Side-chain swaps in a nanobody against a DUF1653 protein

The starting design was a 122-residue nanobody (VHH) modelled against a DUF1653 domain-containing protein from Saccharospirillum. Nothing was measured: all structures and effects on binding were computed. Numbering runs sequentially along each chain, not by an antibody scheme.

Target: MGVSVAVVKPGIYQHFKGPTYRVIGLSRHSETEAPLVVYQCLYGDFDLWVRPLESFESQAEWEGEIVERFKWIQPLSEADWLALGKALASDSFSDSSNSEV

Starting nanobody: QVQLVESGGGSAQPGGSLRLSCAVSGSSGFPPAMGWFRQAPGKQRELVARIYQVNGKTNYADSVKGRFTISRDNGWNTVYLQSNSLKPEDSAVYYCNVELLRPGGDSDSDYWGQGTQVTVSS

Computed backbone of the complex, before any changes:
Amino acid sequence: MGVSVAVVKPGIYQHFKGPTYRVIGLSRHSETEAPLVVYQCLYGDFDLWVRPLESFESQAEWEGEIVERFKWIQPLSEADWLALGKALASDSFSDSSNSEV
Amino acid sequence: QVQLVESGGGSAQPGGSLRLSCAVSGSSGFPPAMGWFRQAPGKQRELVARIYQVNGKTNYADSVKGRFTISRDNGWNTVYLQSNSLKPEDSAVYYCNVELLRPGGDSDSDYWGQGTQVTVSS
């Protein structure tokens, strides 16, 4: 059935290249039922994103070593949950352009 | 749209100093690395210095070690190159380079400035 038995622990995670994220947990794509991790970037516009679970849990190669793509650092604090609540309540998905263009 | 604006180039005497700056704007990505490359006429573009956000690690070309220092502002919106003890062989067009990681993926894109000329008289 759509969601795997895997559980994504909420927390601050660090991507192997340095950036950090507030990870909320697991959701499902409504059409494909694919499991998606929901997170907020702690840089740039602080936007909310989703990422396939398999990709989130995958390993990466960094400087010749195999490392976790996203490493759990610490639980979300009360301030983190408040910030997520404010972001989720916002109507401000105003920029649909790719930042790389 | 990502924009990189270099400044601080110009002419210097041997033994002199210049401070190059590169301001990055228009990005919502994460810059895991910023740096400087240079290209002299008839030569290939070469790395001069690079700084990484992870632990502030730096990498320098052997030809500039001990003379050049790369740094950045706290927000990682500007990268600097303090170029001391300049030599005629340092004359080149210096290019800012910024690697940006997209929020939704692992893909990096490299962005390059227009270049700023550094000329060290002989």
């Amino acid at each position: 059935m759509g969601v795997s038995v895997a559980v994504v622990k909420p927390g601050i995670y660090q991507h192997f290249k340095g950036p950090t994220y507030r990870v909320i947990g697991l959701s499902r794509h409504s059409e494909t039922e694919a499991p998606l991790v929901v997170y907020q970037c702690l840089y740039g516009d602080f936007d909310l994103w989703v990422r396939p679970l398999e990709s989130f849990e995958s390993q990466a190669e960094w400087e010749g070593e195999i490392v976790e793509r996203f490493k759990w650092i610490q639980p979300l604090s009360e301030a983190d949950w408040l910030a997520l609540g404010k972001a989720l309540a916002s109507d401000s998905f105003s920029d649909s352009s790719n930042s790389e263009v | 749209q990502v924009q990189l604006v270099e400044s601080g180039g110009g002419s210097a005497q041997p033994g002199g100093s210049l401070r190059l700056s590169c301001a990055v704007s228009g990005s919502s990505g994460f810059p895991p690395a910023m740096g400087w490359f240079r290209q002299a006429p008839g030569k290939q573009r070469e790395l001069v210095a690079r700084i990484y956000q992870v632990n502030g690690k730096t990498n320098y070309a052997d030809s500039v070690k001990g003379r050049f220092t790369i740094s950045r502002d706290n927000g990682w919106n500007t990268v600097y190159l303090q170029s001391n003890s300049l030599k005629p062989e340092d004359s080149a067009v210096y290019y800012c380079n910024v690697e940006l990681l997209r929020p939704g993926g692992d893909s990096d894109s490299d962005y390059w400035g227009q270049g700023t000329q550094v000329t060290v008289s002989s």

All three CDRs met the target, converging on its loop residue Lys17. The nanobody's Pro32, Val54 and Leu101 packed against this lysine, while Glu99 and Asp108 formed salt bridges to it. In CDR1, Phe30 lay on target Gly18, Pro19 and Tyr43, and in CDR2, Lys57 paired with target Glu63. In CDR3, Pro103 rested on target Cys41 and Trp49, and Asp106 engaged target His15, Arg51 and Arg69.

1. Together, V54T and R102K seemed to hurt predicted binding. Val54 in CDR2 had packed on target Lys17, and Arg102 in CDR3 had grazed target Tyr43. The mutant could not be placed reliably, so neither swap could be singled out, and the starting design remained the baseline.

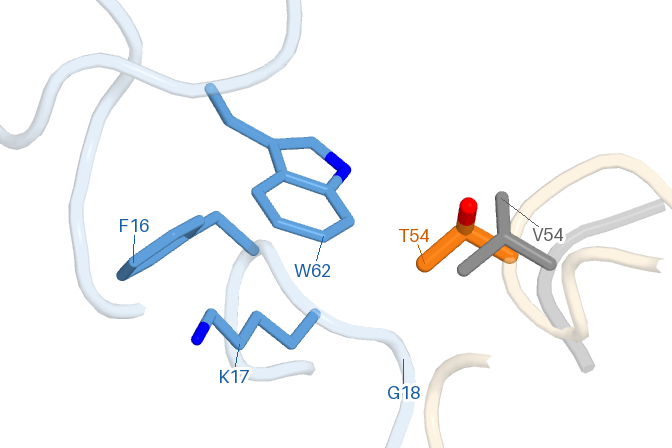
V54T near target Phe16, Lys17, Gly18 and Trp62, with the old side chain gray, the new one orange and target residues blue. Only one of the repeated predictions is pictured each time, with dashes for its possible hydrogen bonds; a bond that most other predictions lack is treated as absent in the text.

2. For P32A, the model indicated greatly improved binding. The CDR1 proline had packed on target Lys17, which alanine only brushed, while the nanobody's Val54 gained contact with target Gly18. Removing the rigid ring may have let the loops settle more comfortably. This mutant became the baseline.

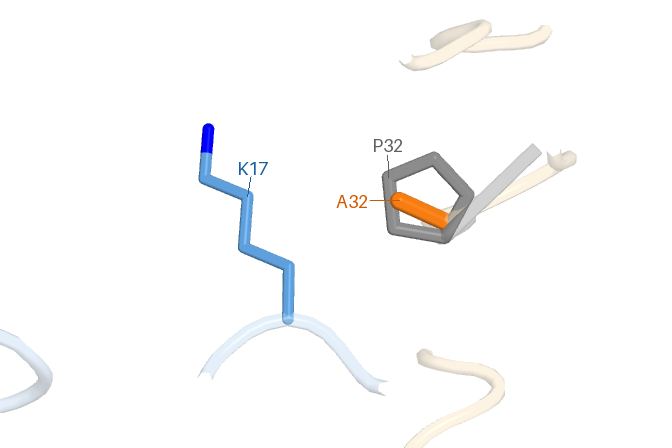
P32A beside target Lys17.

3. Relative to the baseline, P103Y left the predicted association essentially unaltered. Tyrosine packed on target Trp49, as proline had. Its backbone gained a hydrogen bond to target Tyr39 while neighbouring Gly104 lost one, and the nanobody's Asp106 bonded to target Ser55. The exchanges apparently balanced, and proline was retained.

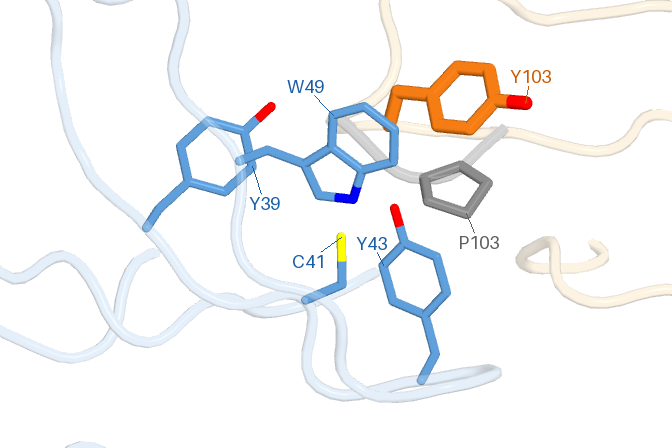
P103Y among target Tyr39, Cys41, Tyr43 and Trp49.

4. G29F with P103F seemed to matter little for computed binding. Phe29 in CDR1 merely skimmed target Tyr43 and Gly44, much as glycine had skimmed Tyr43, and Phe103 kept the packing on target Trp49. New hydrogen bonds from Ser28 to target Asp45 and from the Gly105 backbone to target Tyr43 brought no net benefit. Neither swap was kept.

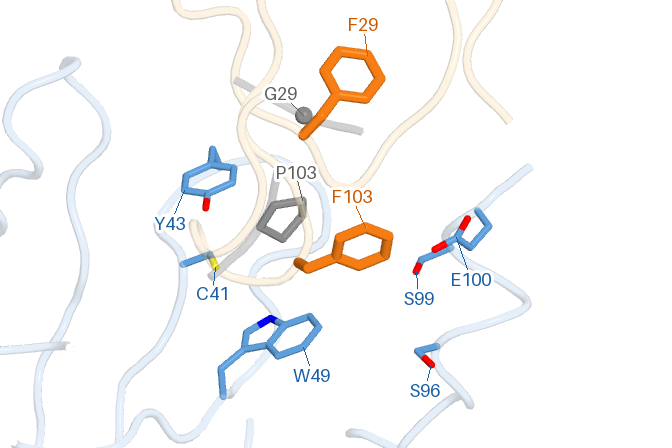
G29F and P103F with target Cys41, Tyr43 and Trp49.

5. The model gave D108T improved binding. In CDR3, a salt bridge to target Lys17 gave way to threonine packing on it, and the nanobody's Asp106 gained a backbone hydrogen bond to the same residue. Lysine's long hydrocarbon stem offers a packing surface, which may have been worth more here than pairing with its charge. The swap was carried forward.

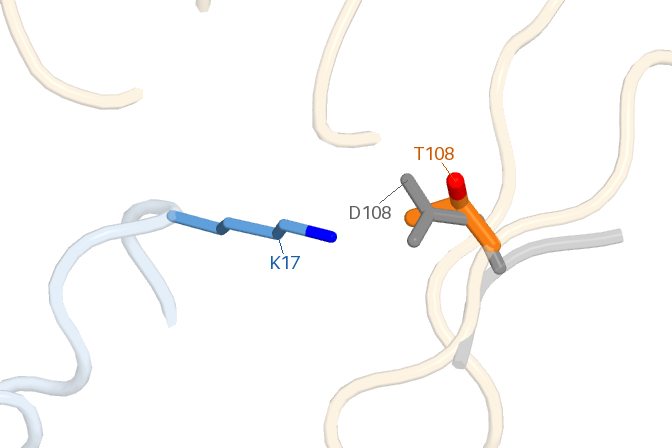
D108T beside target Lys17.

6. Compared with the baseline, A32R and G104A sharply weakened the predicted association. Arg32 hydrogen-bonded to the backbone of target Lys17, which alanine had brushed. Ala104 packed on target Trp49 but lacked glycine's backbone bonds to target Tyr39 and Tyr43. The pose shifted, costing the nanobody's Tyr52 its packing on target Trp62 and Val54 its packing on target Lys17 and Gly18. Added bulk at either site could have been responsible, and both swaps were discarded.

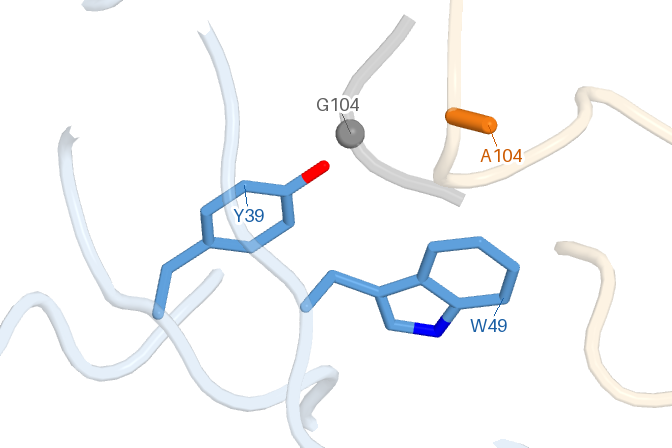
G104A near target Tyr39 and Trp49, with the old binder laid onto the new pose.

7. P103E appeared to make little difference to modelled binding. Glutamate traded proline's contact with target Trp49 for packing on Cys41, Tyr43 and Asp47, and hydrogen-bonded to the target backbone from Asp45 to Asp47. Repulsion from those aspartates may have cancelled the gain. Proline stayed.

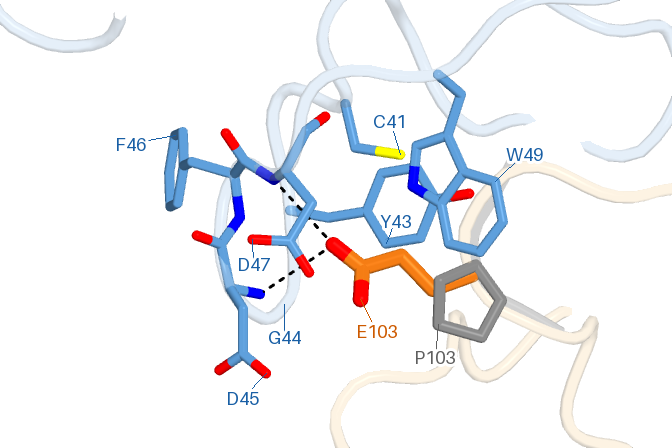
P103E among target Cys41, Tyr43, Asp45, Phe46, Asp47 and Trp49.

8. For F30P, the model returned severely impaired binding. The phenyl ring had covered target Gly18, Pro19 and Tyr43, whereas proline made no lasting contact. The pose shifted, and the nanobody's Leu101 came away from target Lys17. The ring probably anchored CDR1, although proline may also have distorted the loop. The baseline stood.

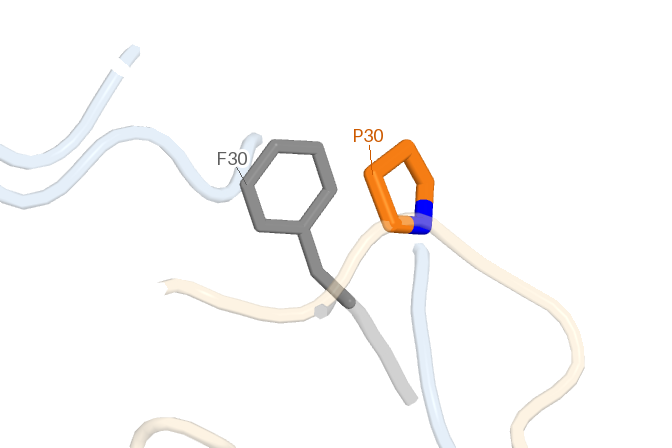
F30P, with the old binder laid onto the new pose and no target residue near enough to draw.

9. Against the baseline, V54A with D106E scarcely altered the predicted association. Alanine kept valine's contact with target Lys17 but not those with Gly18 and Trp62. Glu106 preserved the hydrogen bonds to target His15 and Lys17 and the salt bridges to Arg51 and Arg69, suggesting that this basic patch accepted either acid. Neither swap was adopted.

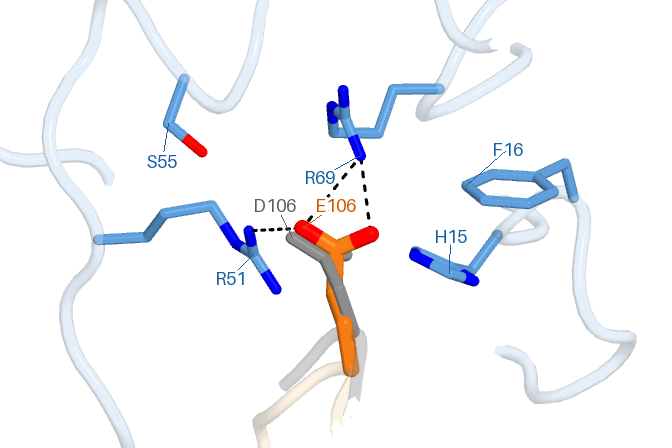
D106E among target His15, Phe16, Arg51 and Arg69.

10. A33I with V54S seemed to help predicted binding. Ala33 in CDR1 had made no persistent contact, but isoleucine reached target Trp62, whose indole suits a hydrophobic partner. Ser54 kept only target Lys17, giving up Gly18 and Trp62. Elsewhere, Ser28 packed on target Asp45 and the Gly104 backbone bonded to target Arg51. The swaps could not be credited separately, and both entered the baseline.

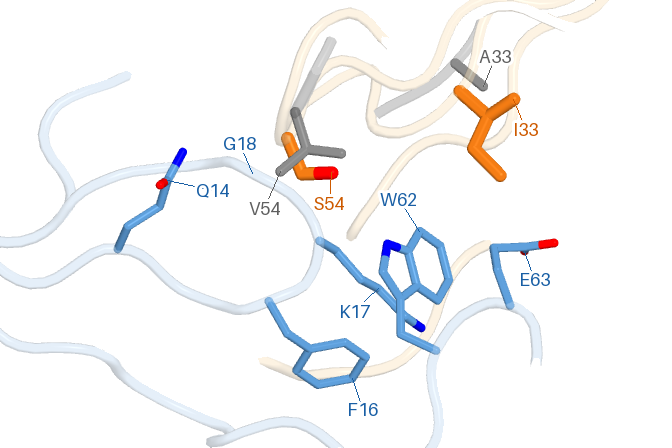
A33I and V54S near target Lys17, Gly18, Trp62 and Glu63.

11. The model reported much poorer binding for Y52R. The CDR2 tyrosine had packed on target Trp62 and Glu63 and hydrogen-bonded to the latter. Arginine, despite a charge complementary to that glutamate, held no contact, and the pose moved. The site seemed to need a ring with a polar tip, and tyrosine was retained.

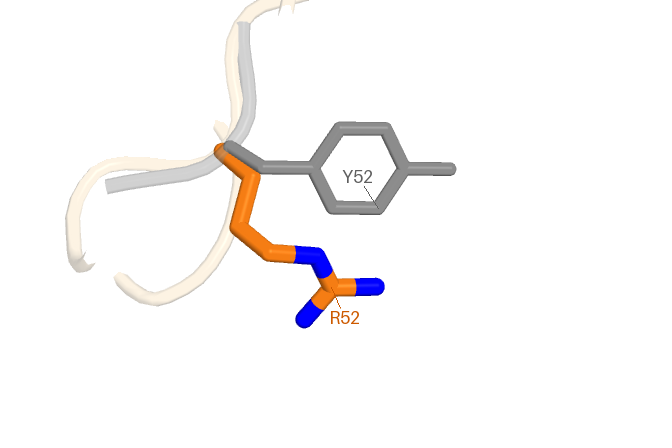
Y52R, with the old binder laid onto the new pose and no target residue within drawing range.

12. Relative to the baseline, S28T made no clear change to the predicted association. Threonine packed on target Asp45 just as serine had, its extra methyl group apparently tolerated but unproductive. Serine was kept.

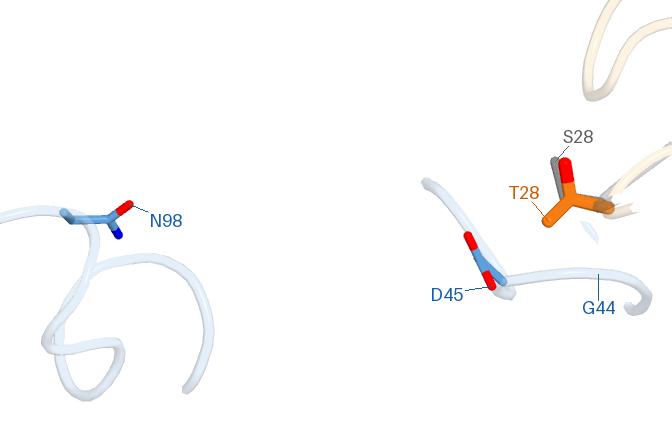
S28T near target Gly44, Asp45 and Asn98.

13. I33D appeared to harm modelled binding. Aspartate lost isoleucine's packing on target Trp62, and the nanobody's Tyr52 let go of target Glu63. A short acid was presumably a poor match for an aromatic surface next to a glutamate. Isoleucine remained.

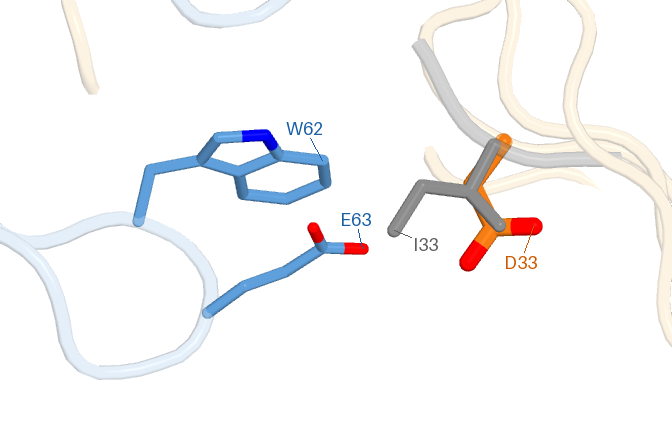
I33D near target Trp62 and Glu63.

14. For S28T with Y52R, the model showed heavily impaired binding. Residue 28 moved from target Asp45 to Trp49, and Arg52 again lost tyrosine's hold on target Trp62 and Glu63. In CDR3, Gly104 lost its bonds to target Tyr39 and Tyr43, and Asp106 its salt bridge to target Arg51. The single mutants pointed to Y52R as the likely cause. The baseline was unchanged.

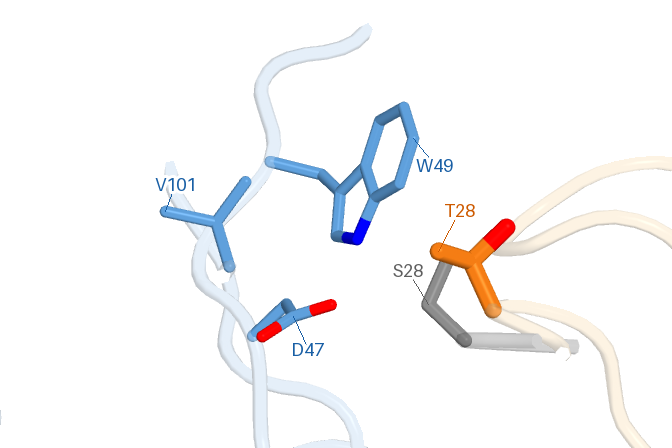
S28T near target Asp47, Trp49 and Val101, with the old binder laid onto the new pose.

15. Compared with the baseline, S28Y greatly weakened the predicted association. Serine had sat against target Asp45, but the tyrosine mutant yielded no trustworthy pose. Since threonine had been tolerated, the ring may simply have been too large. The swap was dropped.

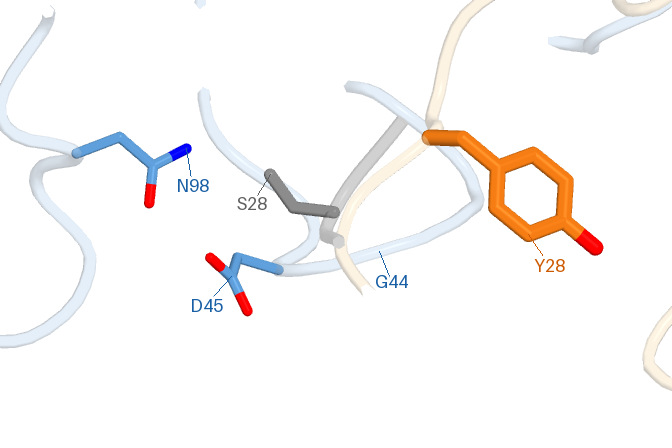
S28Y near target Gly44, Asp45 and Asn98, with the mutant laid onto the earlier design's pose.

16. L101I seemed to hurt computed binding. Like leucine, isoleucine packed on target Lys17 and Pro19, so its own contacts did not explain the decline. Ser28 lost its packing on target Asp45, and Asp106 its packing on target Arg69, perhaps because branching nearer the backbone nudged CDR3. Leucine was retained.

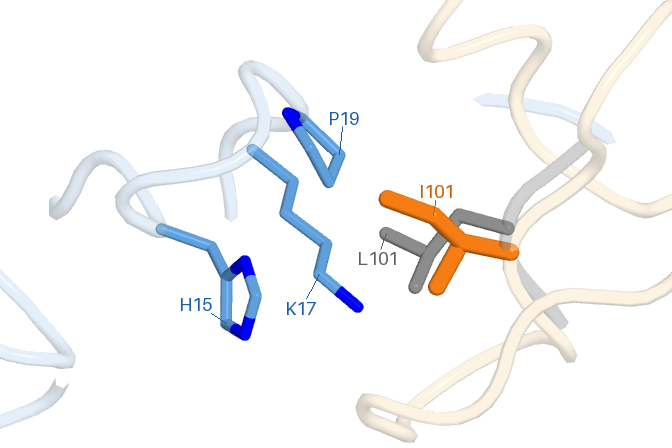
L101I among target His15, Lys17 and Pro19.

The best design, mutant 10, carried P32A, A33I, V54S and D108T. Its interface was modelled with confidence, and its predicted binding was far better than that of the starting design.

Final nanobody: QVQLVESGGGSAQPGGSLRLSCAVSGSSGFPAIMGWFRQAPGKQRELVARIYQSNGKTNYADSVKGRFTISRDNGWNTVYLQSNSLKPEDSAVYYCNVELLRPGGDSTSDYWGQGTQVTVSS

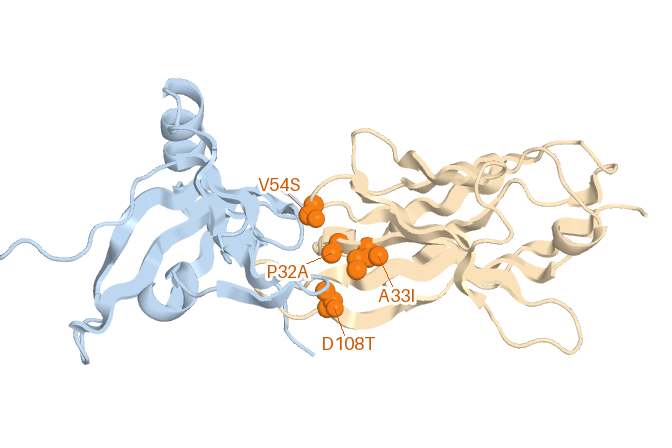
The final complex, with the target pale blue, the binder pale orange and side chains that differ from the start as orange spheres.

Overall, the predictions favored uncharged packing around target Lys17, from the nanobody's Ala32, Ser54, Leu101 and Thr108. They favored aromatic anchors, with Phe30 on target Gly18, Pro19 and Tyr43 and Tyr52 on target Trp62 and Glu63, supported by a hydrophobic side chain at 33. In CDR3, an acid at 106 matched target Arg51 and Arg69, and the Gly104 backbone bonded to target Tyr39, Tyr43 and Arg51. Position 103 tolerated varied chemistry, whereas 28 was best kept small. The models argued against proline at 30 or 32, aspartate at 33, arginine at 52, isoleucine at 101, and enlarging 32 and 104 together.